# Tuning a minibinder against 5-formyltetrahydrofolate cyclo-ligase

The target is an archaeal 5-formyltetrahydrofolate cyclo-ligase, an enzyme of folate metabolism.

Target sequence: MKDNSEKTSLREFLLEKRDGTSFDLMKIASKAILKKLKKIESFRNAQKIGAYYPIGSEILTQDIMQEALSEGKEVFLPKVTGKNMEFRKIENFSNLENGSFDIMEPRNECPVDNNLDVILVPTVGISPTGVRLGYGHGFYDRFLAENKIETISLTLEKQIIKNIPRSDHDVIINWIVTEDRVIDTSDIR

The site combines helical residues such as Glu12, Asp19 and Phe23, strand residues such as Asp102 and Ile103, and loops carrying Gly56, Phe101, Tyr135 and His137.

The binder is a helical protein of 67 residues that starts as: MTIAERLERLWRRFRRRVDPGSPRYRRLERSFRRLRRLPRNGPDEEEFEYELRKFALRLRLALRREQ

Computed backbone of the complex, before any changes:
Amino acid sequence: MKDNSEKTSLREFLLEKRDGTSFDLMKIASKAILKKLKKIESFRNAQKIGAYYPIGSEILTQDIMQEALSEGKEVFLPKVTGKNMEFRKIENFSNLENGSFDIMEPRNECPVDNNLDVILVPTVGISPTGVRLGYGHGFYDRFLAENKIETISLTLEKQIIKNIPRSDHDVIINWIVTEDRVIDTSDIR
Amino acid sequence: MTIAERLERLWRRFRRRVDPGSPRYRRLERSFRRLRRLPRNGPDEEEFEYELRKFALRLRLALRREQ
Repeated sequence: MKDNSEKTSLREFLLEKRDGTSFDLMKIASKAILKKLKKIESFRNAQKIGAYYPIGSEILTQDIMQEALSEGKEVFLPKVTGKNMEFRKIENFSNLENGSFDIMEPRNECPVDNNLDVILVPTVGISPTGVRLGYGHGFYDRFLAENKIETISLTLEKQIIKNIPRSDHDVIINWIVTEDRVIDTSDIR
Repeated sequence: MTIAERLERLWRRFRRRVDPGSPRYRRLERSFRRLRRLPRNGPDEEEFEYELRKFALRLRLALRREQ
């Protein structure tokens, strides 16, 4: 099918492009993203924040999470079981354990709460209108179909692509934050 | 567990599940050999961790396509 093949090819290209980013540049970009993230009022005011622990060449979120915790906010990380994804509260990074292939996830003792104020979403590619390309497993799209939560995509500027094919069940991301800017995707639509 | 031990563990898990004759195996084996050769002296530990994370994700994605 053309859309599935087009998405697969685009995903591979964008993932390879992201992987080409040096660690030094990733650190610089991630610090800039933290500063720009604070320009979003709903993020500043959020008390329950869904984040992710970085895998691959994802934007580094450790400082974002540590700052939120230091401000007295609650931070939640995803745990995947089968096709389901749930968010579990962490108090610090010792609450994480290694899963398959060095993916860090919250221990089972961490309490579940999917009723979050905002979610930071890992992104392989995204259009300015908010069409996101992930790894192709649909975990975030299925979770967000059941849980209506404001979404913020963190990504490098070079990962923004004008057009991405959208499937019927793909969620539209509300905000994009790159090292260069903050995009309210409703302004572009 | 050291970064080197994690790299070896990741590769063992992957190679048990993928045909060694496949182009996918050969591409990832080249990446594995490159990472095995990276220097492990102190100040580059964060950079090696980053490279390991990228490799681990590639292995995971390759295994999902085998299913």

All structures and outcomes here come from computation, so experiments could show different effects on binding.

## R53E and L61F

Q: On binder helix 3, Arg53 hydrogen-bonds to the backbone of target Gly56, and Leu61 rests on target Tyr135. How do R53E and L61F fare?

A: The design ranks far worse, so the start remains the working design. In a different pose, Glu53 meets target His137 and Phe61 meets target Gly56 and Ser57. Either the charge reversal or the larger ring may disfavor the original placement.

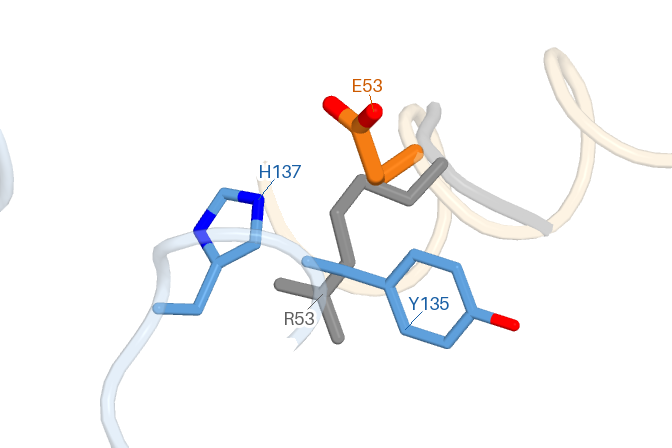
R53E near target Tyr135 and His137, with the old binder overlaid on the new pose (old side chain gray, new orange, target blue). Each close-up shows one of several predicted models, with close polar atoms joined by dashes; the text counts only contacts that most of the models share.

## L57F, R60E and L61Q

Q: Binder Leu57 touches target Gly56 and Tyr135, Arg60 lies against target Phe101 and Ile103, and Leu61 also meets Tyr135. What follows from L57F, R60E and L61Q?

A: The result is inferior by the score. Phe57 adds contacts with target Leu15 and Ile55, but Glu60 loses Ile103 and Gln61 only grazes Leu15. Shortening residue 60 may contribute, though no mutation is isolated.

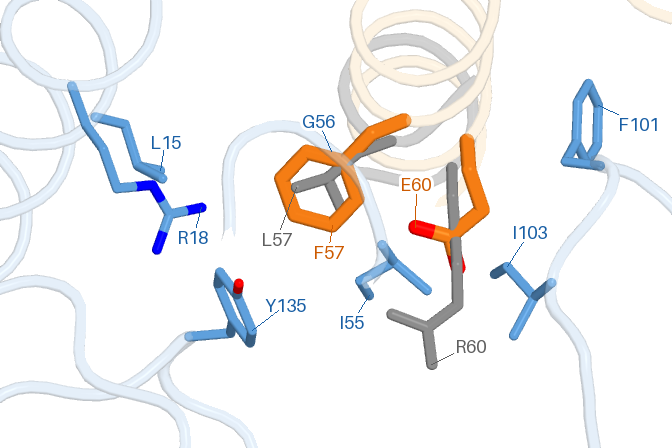
L57F and R60E among target Leu15, Ile55, Gly56, Phe101, Ile103 and Tyr135.

## R13E and L61R

Q: On binder helix 1, Arg13 brushes target Ser100 and Phe101, while Leu61 sits on target Tyr135. What do R13E and L61R do?

A: This design ranks better and becomes the working design. Glu13 hydrogen-bonds to Ser100 and the Phe101 backbone and lies against Phe101, while Arg61 rests on target Leu15. A carboxylate accepts hydrogen bonds, which may suit this segment, but either mutation could supply the gain.

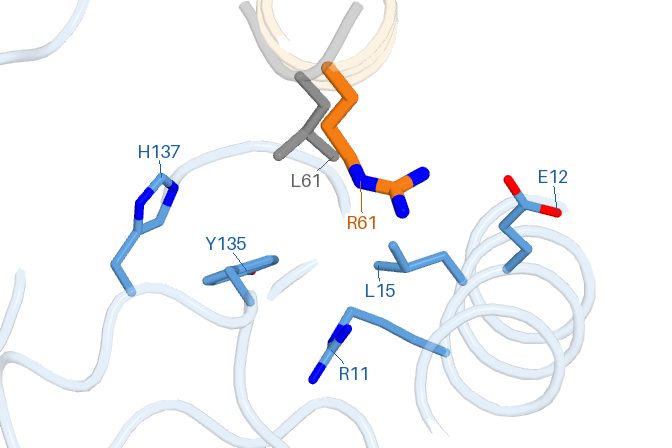
L61R with target Arg11, Glu12, Leu15, Tyr135 and His137.

## E46F, E47M and K54R

Q: Binder Glu46 and Glu47 contact target Phe23. Further along helix 3, Lys54 touches target Asp19, Gly56 and Ser57 and hydrogen-bonds to the Asp19 backbone. How do E46F, E47M and K54R compare?

A: They rank far worse. Phe46 and Met47 still meet Phe23, and Arg54 keeps the hydrogen bond but no longer nestles against Asp19. Lysine may fit better there, although the contacts hardly explain so large a drop.

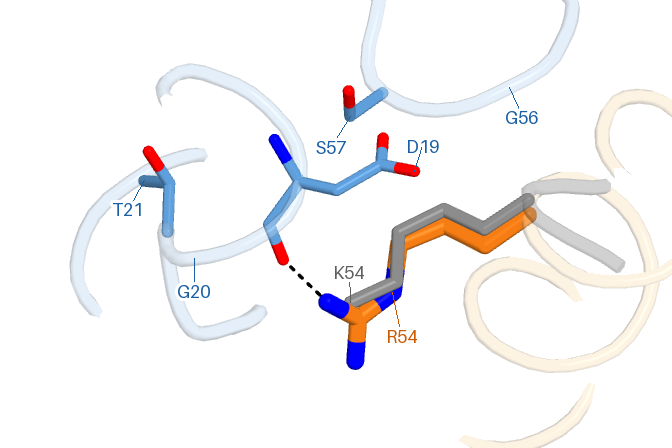
K54R beside target Asp19, Thr21, Gly56 and Ser57.

## F14L, L59A and R61L

Q: Binder Phe14 grazes target Phe101, Leu59 presses against it, and Arg61 meets target Leu15. What comes of F14L, L59A and R61L?

A: The ranking is about level, and the working design stays. Leu14 and binder Arg17 engage Phe101 as Ala59 recedes, and Leu61 returns to target Tyr135. Arg61 therefore seems dispensable, at least alongside these mutations.

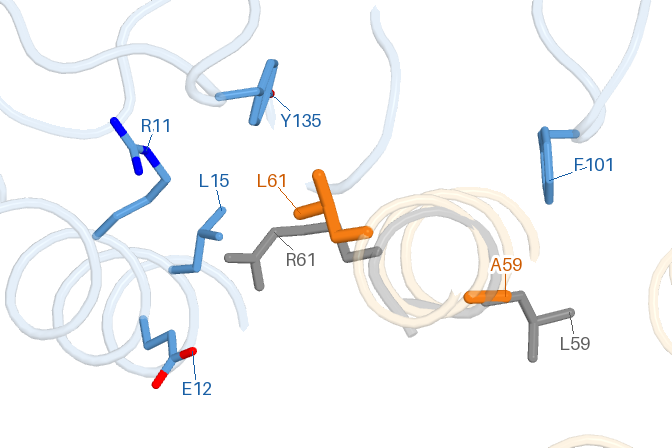
R61L and L59A with target Glu12, Leu15, Phe101 and Tyr135.

## L10I and L52K

Q: Binder Leu10 leans on target Phe101, and Leu52 just reaches target Asp102. Where do L10I and L52K leave the design?

A: It is far inferior by the score. Lys52 forms a salt bridge with Asp102, but binder Arg6 loses its own. Ile10 leaves Phe101, and binder Glu13 loses its bond to target Ser100. The lysine may compete with Arg6 and unsettle helix 1.

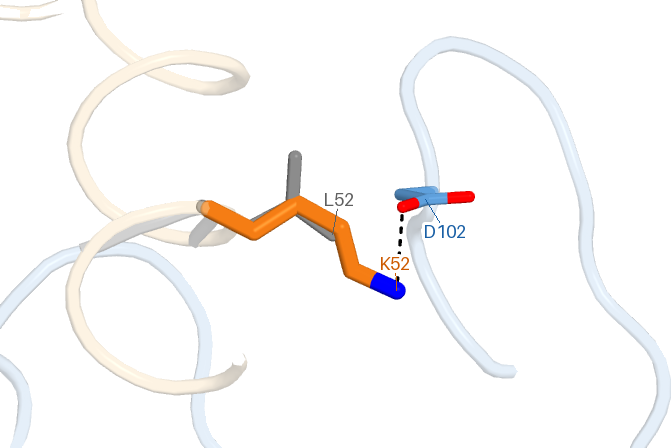
L52K next to target Asp102.

## E13Q, K54N and L59N

Q: Binder Glu13 hydrogen-bonds to target Ser100 and Phe101, Lys54 bonds to the backbone of target Asp19, and Leu59 touches Phe101. What happens with E13Q, K54N and L59N?

A: The design ranks far worse. Gln13 keeps Phe101 but loses Ser100, Asn54 reaches only target Gly56, and Asn59 has no lasting contact. Asparagine is probably too short to replace Lys54, though all three mutations may contribute.

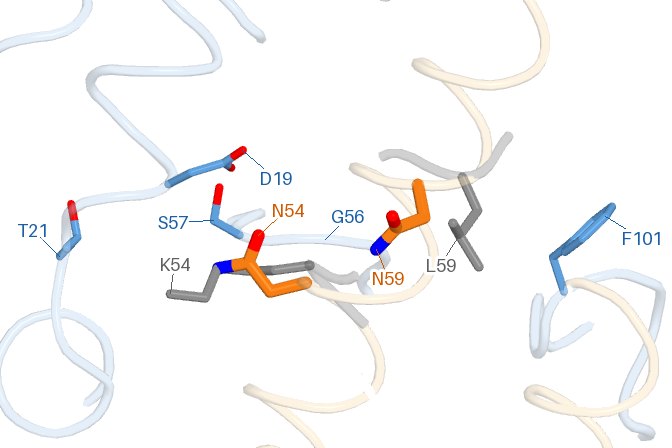
K54N and L59N with target Asp19, Gly56, Ser57 and Phe101.

## R6E, E47L and R58Y

Q: Binder Arg6 forms a salt bridge with target Asp102, Glu47 meets target Phe23, and Arg58 skims target Asp19. How do R6E, E47L and R58Y rank?

A: Far worse. The pose shifts, Glu6 turns to target Phe101, and binder Glu13 loses its hydrogen bonds there and at target Ser100. Leu47 keeps Phe23, while Tyr58 has no steady partner. Repulsion between Glu6 and Asp102 is a plausible cause.

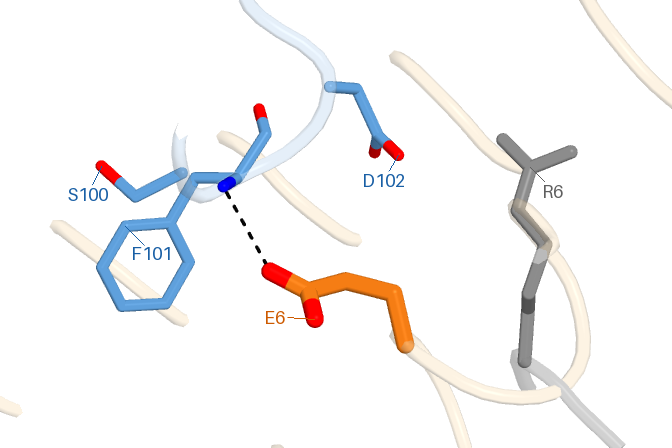
R6E near target Ser100, Phe101 and Asp102, with the old binder overlaid on the new pose.

## L10V and S31L

Q: Binder Leu10 contacts target Phe101, whereas Ser31, on helix 2, makes no consistent target contact. What is the effect of L10V and S31L?

A: The score is essentially unchanged, and neither is kept. Val10 touches target Phe101 and Asp102, binder Phe14 settles against Phe101, and Leu31 stays off the interface. A smaller hydrophobic side chain appears sufficient at position 10.

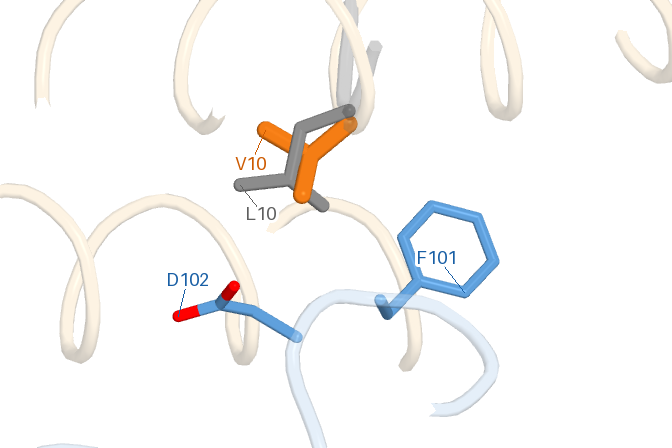
L10V beside target Phe101 and Asp102.

## R6V, E49D and R60Y

Q: Binder Arg6 pairs with target Asp102, Glu49 brushes target Tyr53, and Arg60 spans target Phe101 and Ile103. What do R6V, E49D and R60Y bring?

A: A design far inferior by the score. Val6 and Asp49 lack steady contacts, Tyr60 keeps only Phe101, and binder Glu13 loses its hydrogen bonds. Removing the salt bridge may loosen helix 1, but its share of the drop is unclear.

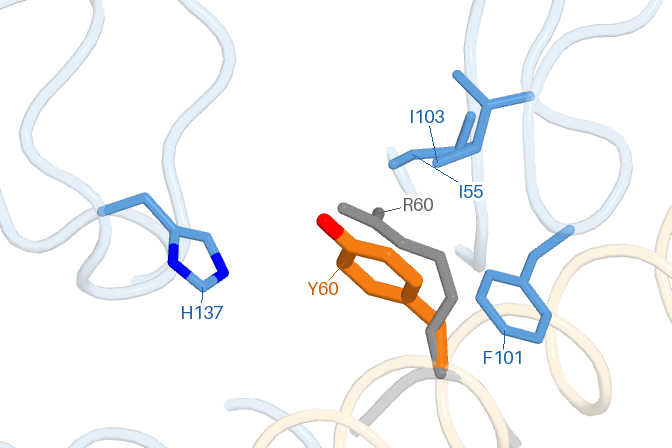
R60Y among target Ile55, Phe101, Ile103 and His137.

## E47I and R64S

Q: Binder Glu47 lies on target Phe23, and Arg64 hydrogen-bonds to target His137 and the backbones of target Tyr135 and Gly136. How does a design with E47I and R64S do?

A: It ranks about the same and is not adopted. Ile47 retains Phe23, while Ser64 merely grazes His137. The arginine's bonds may add little because water can replace them, unless Ile47 offsets their loss.

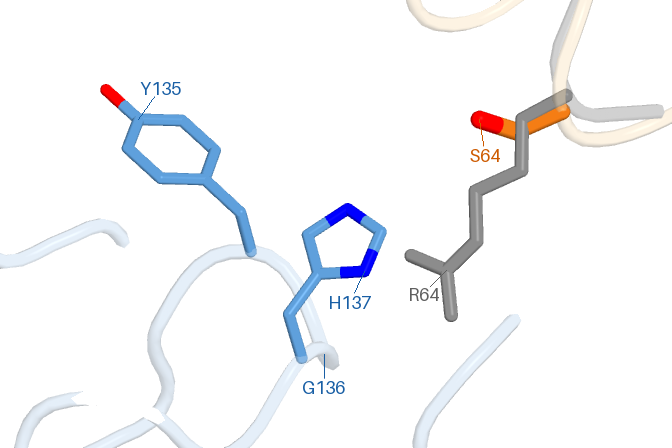
R64S with target Tyr135, Gly136 and His137.

## F14R and R60I

Q: Binder Phe14 lightly touches target Phe101, and Arg60 covers target Phe101 and Ile103. What results from F14R and R60I?

A: The pair ranks far worse. Ile60 keeps both partners, but Arg14 has no stable contact, and binder Glu13 loses its bonds to target Ser100 and Phe101. A charge at position 14 may disturb helix 1, or position 60 may need more than hydrophobic contact.

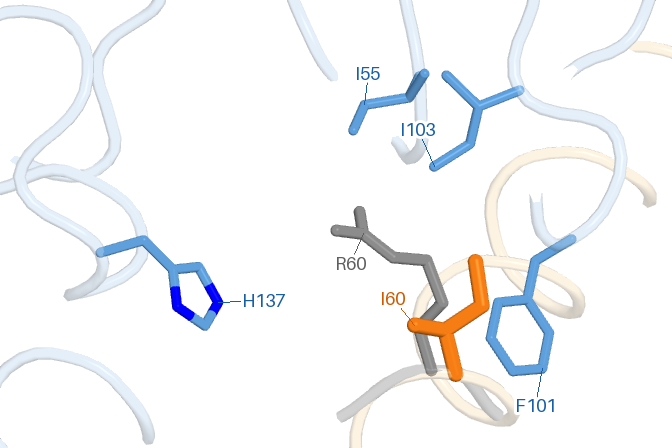
R60I among target Ile55, Phe101, Ile103 and His137.

## L10I and R58N

Q: Binder Leu10 rests on target Phe101, and Arg58 brushes target Asp19. Where do L10I and R58N rank?

A: Roughly level with the working design, which stays. Ile10 holds Phe101, and Asn58 still brushes Asp19. Since isoleucine is tolerated here, L52K is the likelier cause of the earlier drop with L10I.

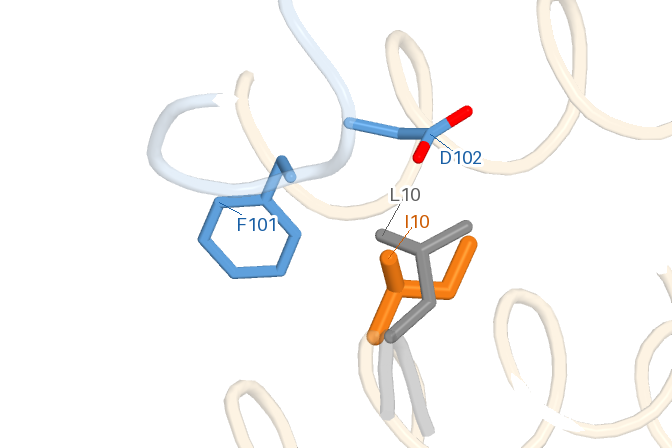
L10I beside target Phe101 and Asp102.

## I3L, L10V and L59A

Q: Binder Ile3 has no regular target contact, while Leu10 and Leu59 both meet target Phe101. How do I3L, L10V and L59A fare together?

A: The design is superior by the score and becomes the working design. Val10 and Ala59 still contact Phe101, joined by binder Phe14. Leu3 stays off the target, but binder Met1 reaches target Asn98. Smaller neighbors may seat the Phe101 ring better. L10V and L59A each appear earlier in a level design, so the gain may depend on their combination or on Leu3.

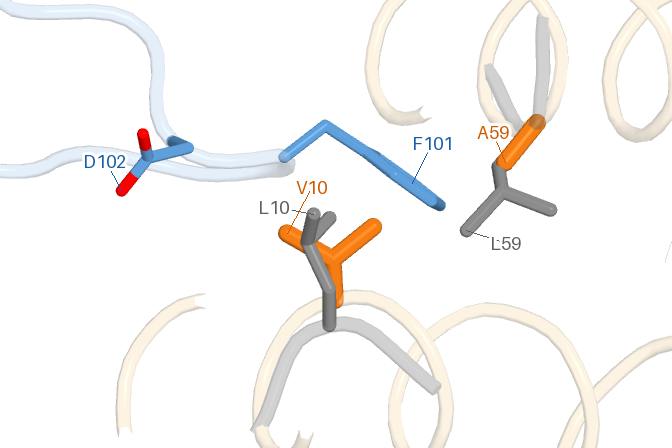
L10V and L59A with target Phe101 and Asp102.

## R6I, F14H and E46Y

Q: Binder Arg6 pairs with target Asp102, Phe14 lies against target Phe101, and Glu46 meets target Phe23. What follows from R6I, F14H and E46Y?

A: The design ranks far worse. The pose shifts, Ile6 only skims target Asn98, His14 loses Phe101, and binder Glu13 parts from target Ser100. Tyr46 keeps Phe23 and adds target Gln62. The losses along helix 1 probably outweigh such gains.

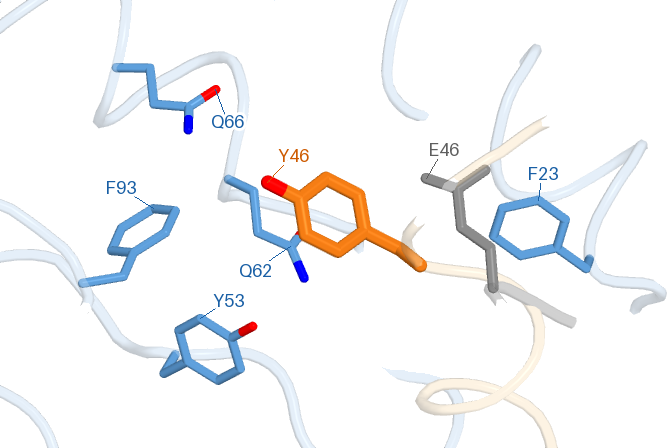
E46Y with target Phe23, Tyr53, Gln62, Gln66 and Phe93.

## What this target wants from a binder

The best design overall carries I3L, L10V, R13E, L59A and L61R. It ranks better than the start, and its interface is predicted with confidence.

Final sequence: MTLAERLERVWREFRRRVDPGSPRYRRLERSFRRLRRLPRNGPDEEEFEYELRKFALRARRALRREQ

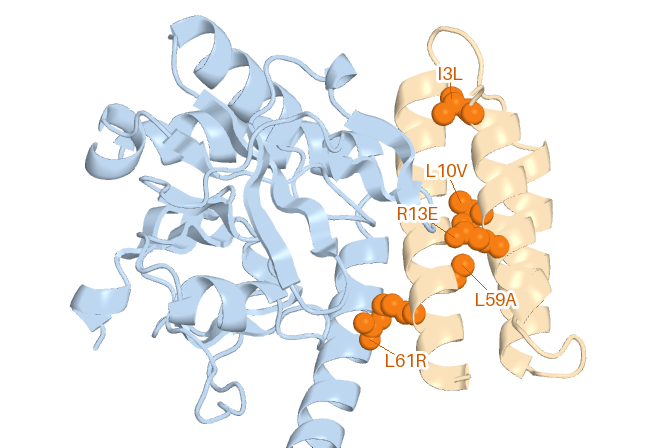
The final complex, with the target pale blue, the binder pale orange and side chains that differ from the start as orange spheres.

The predictions favor surrounding target Phe101 with nonpolar binder side chains, combining compact Val10 and Ala59 with Phe14 and Leu63. Nearby, they favor binder Arg6 paired with target Asp102, Glu13 hydrogen-bonded to target Ser100 and the Phe101 backbone, and the long Arg60 lying across target Phe101 and Ile103.

Along helix 3, the favored designs keep binder Tyr50 on target Phe23 and Met26, Arg53 and Leu57 against target Gly56, and Lys54 bonded to the backbone of target Asp19. Binder positions 47, 58, 61 and 64 appear more tolerant.

The predictions disfavor designs that replace binder Arg6, Arg53, Lys54 or Arg60, put a polar residue at 14 or an aromatic one at 46, or add a rival positive charge at 52. Because these mutations all come in groups, each individual preference remains an inference.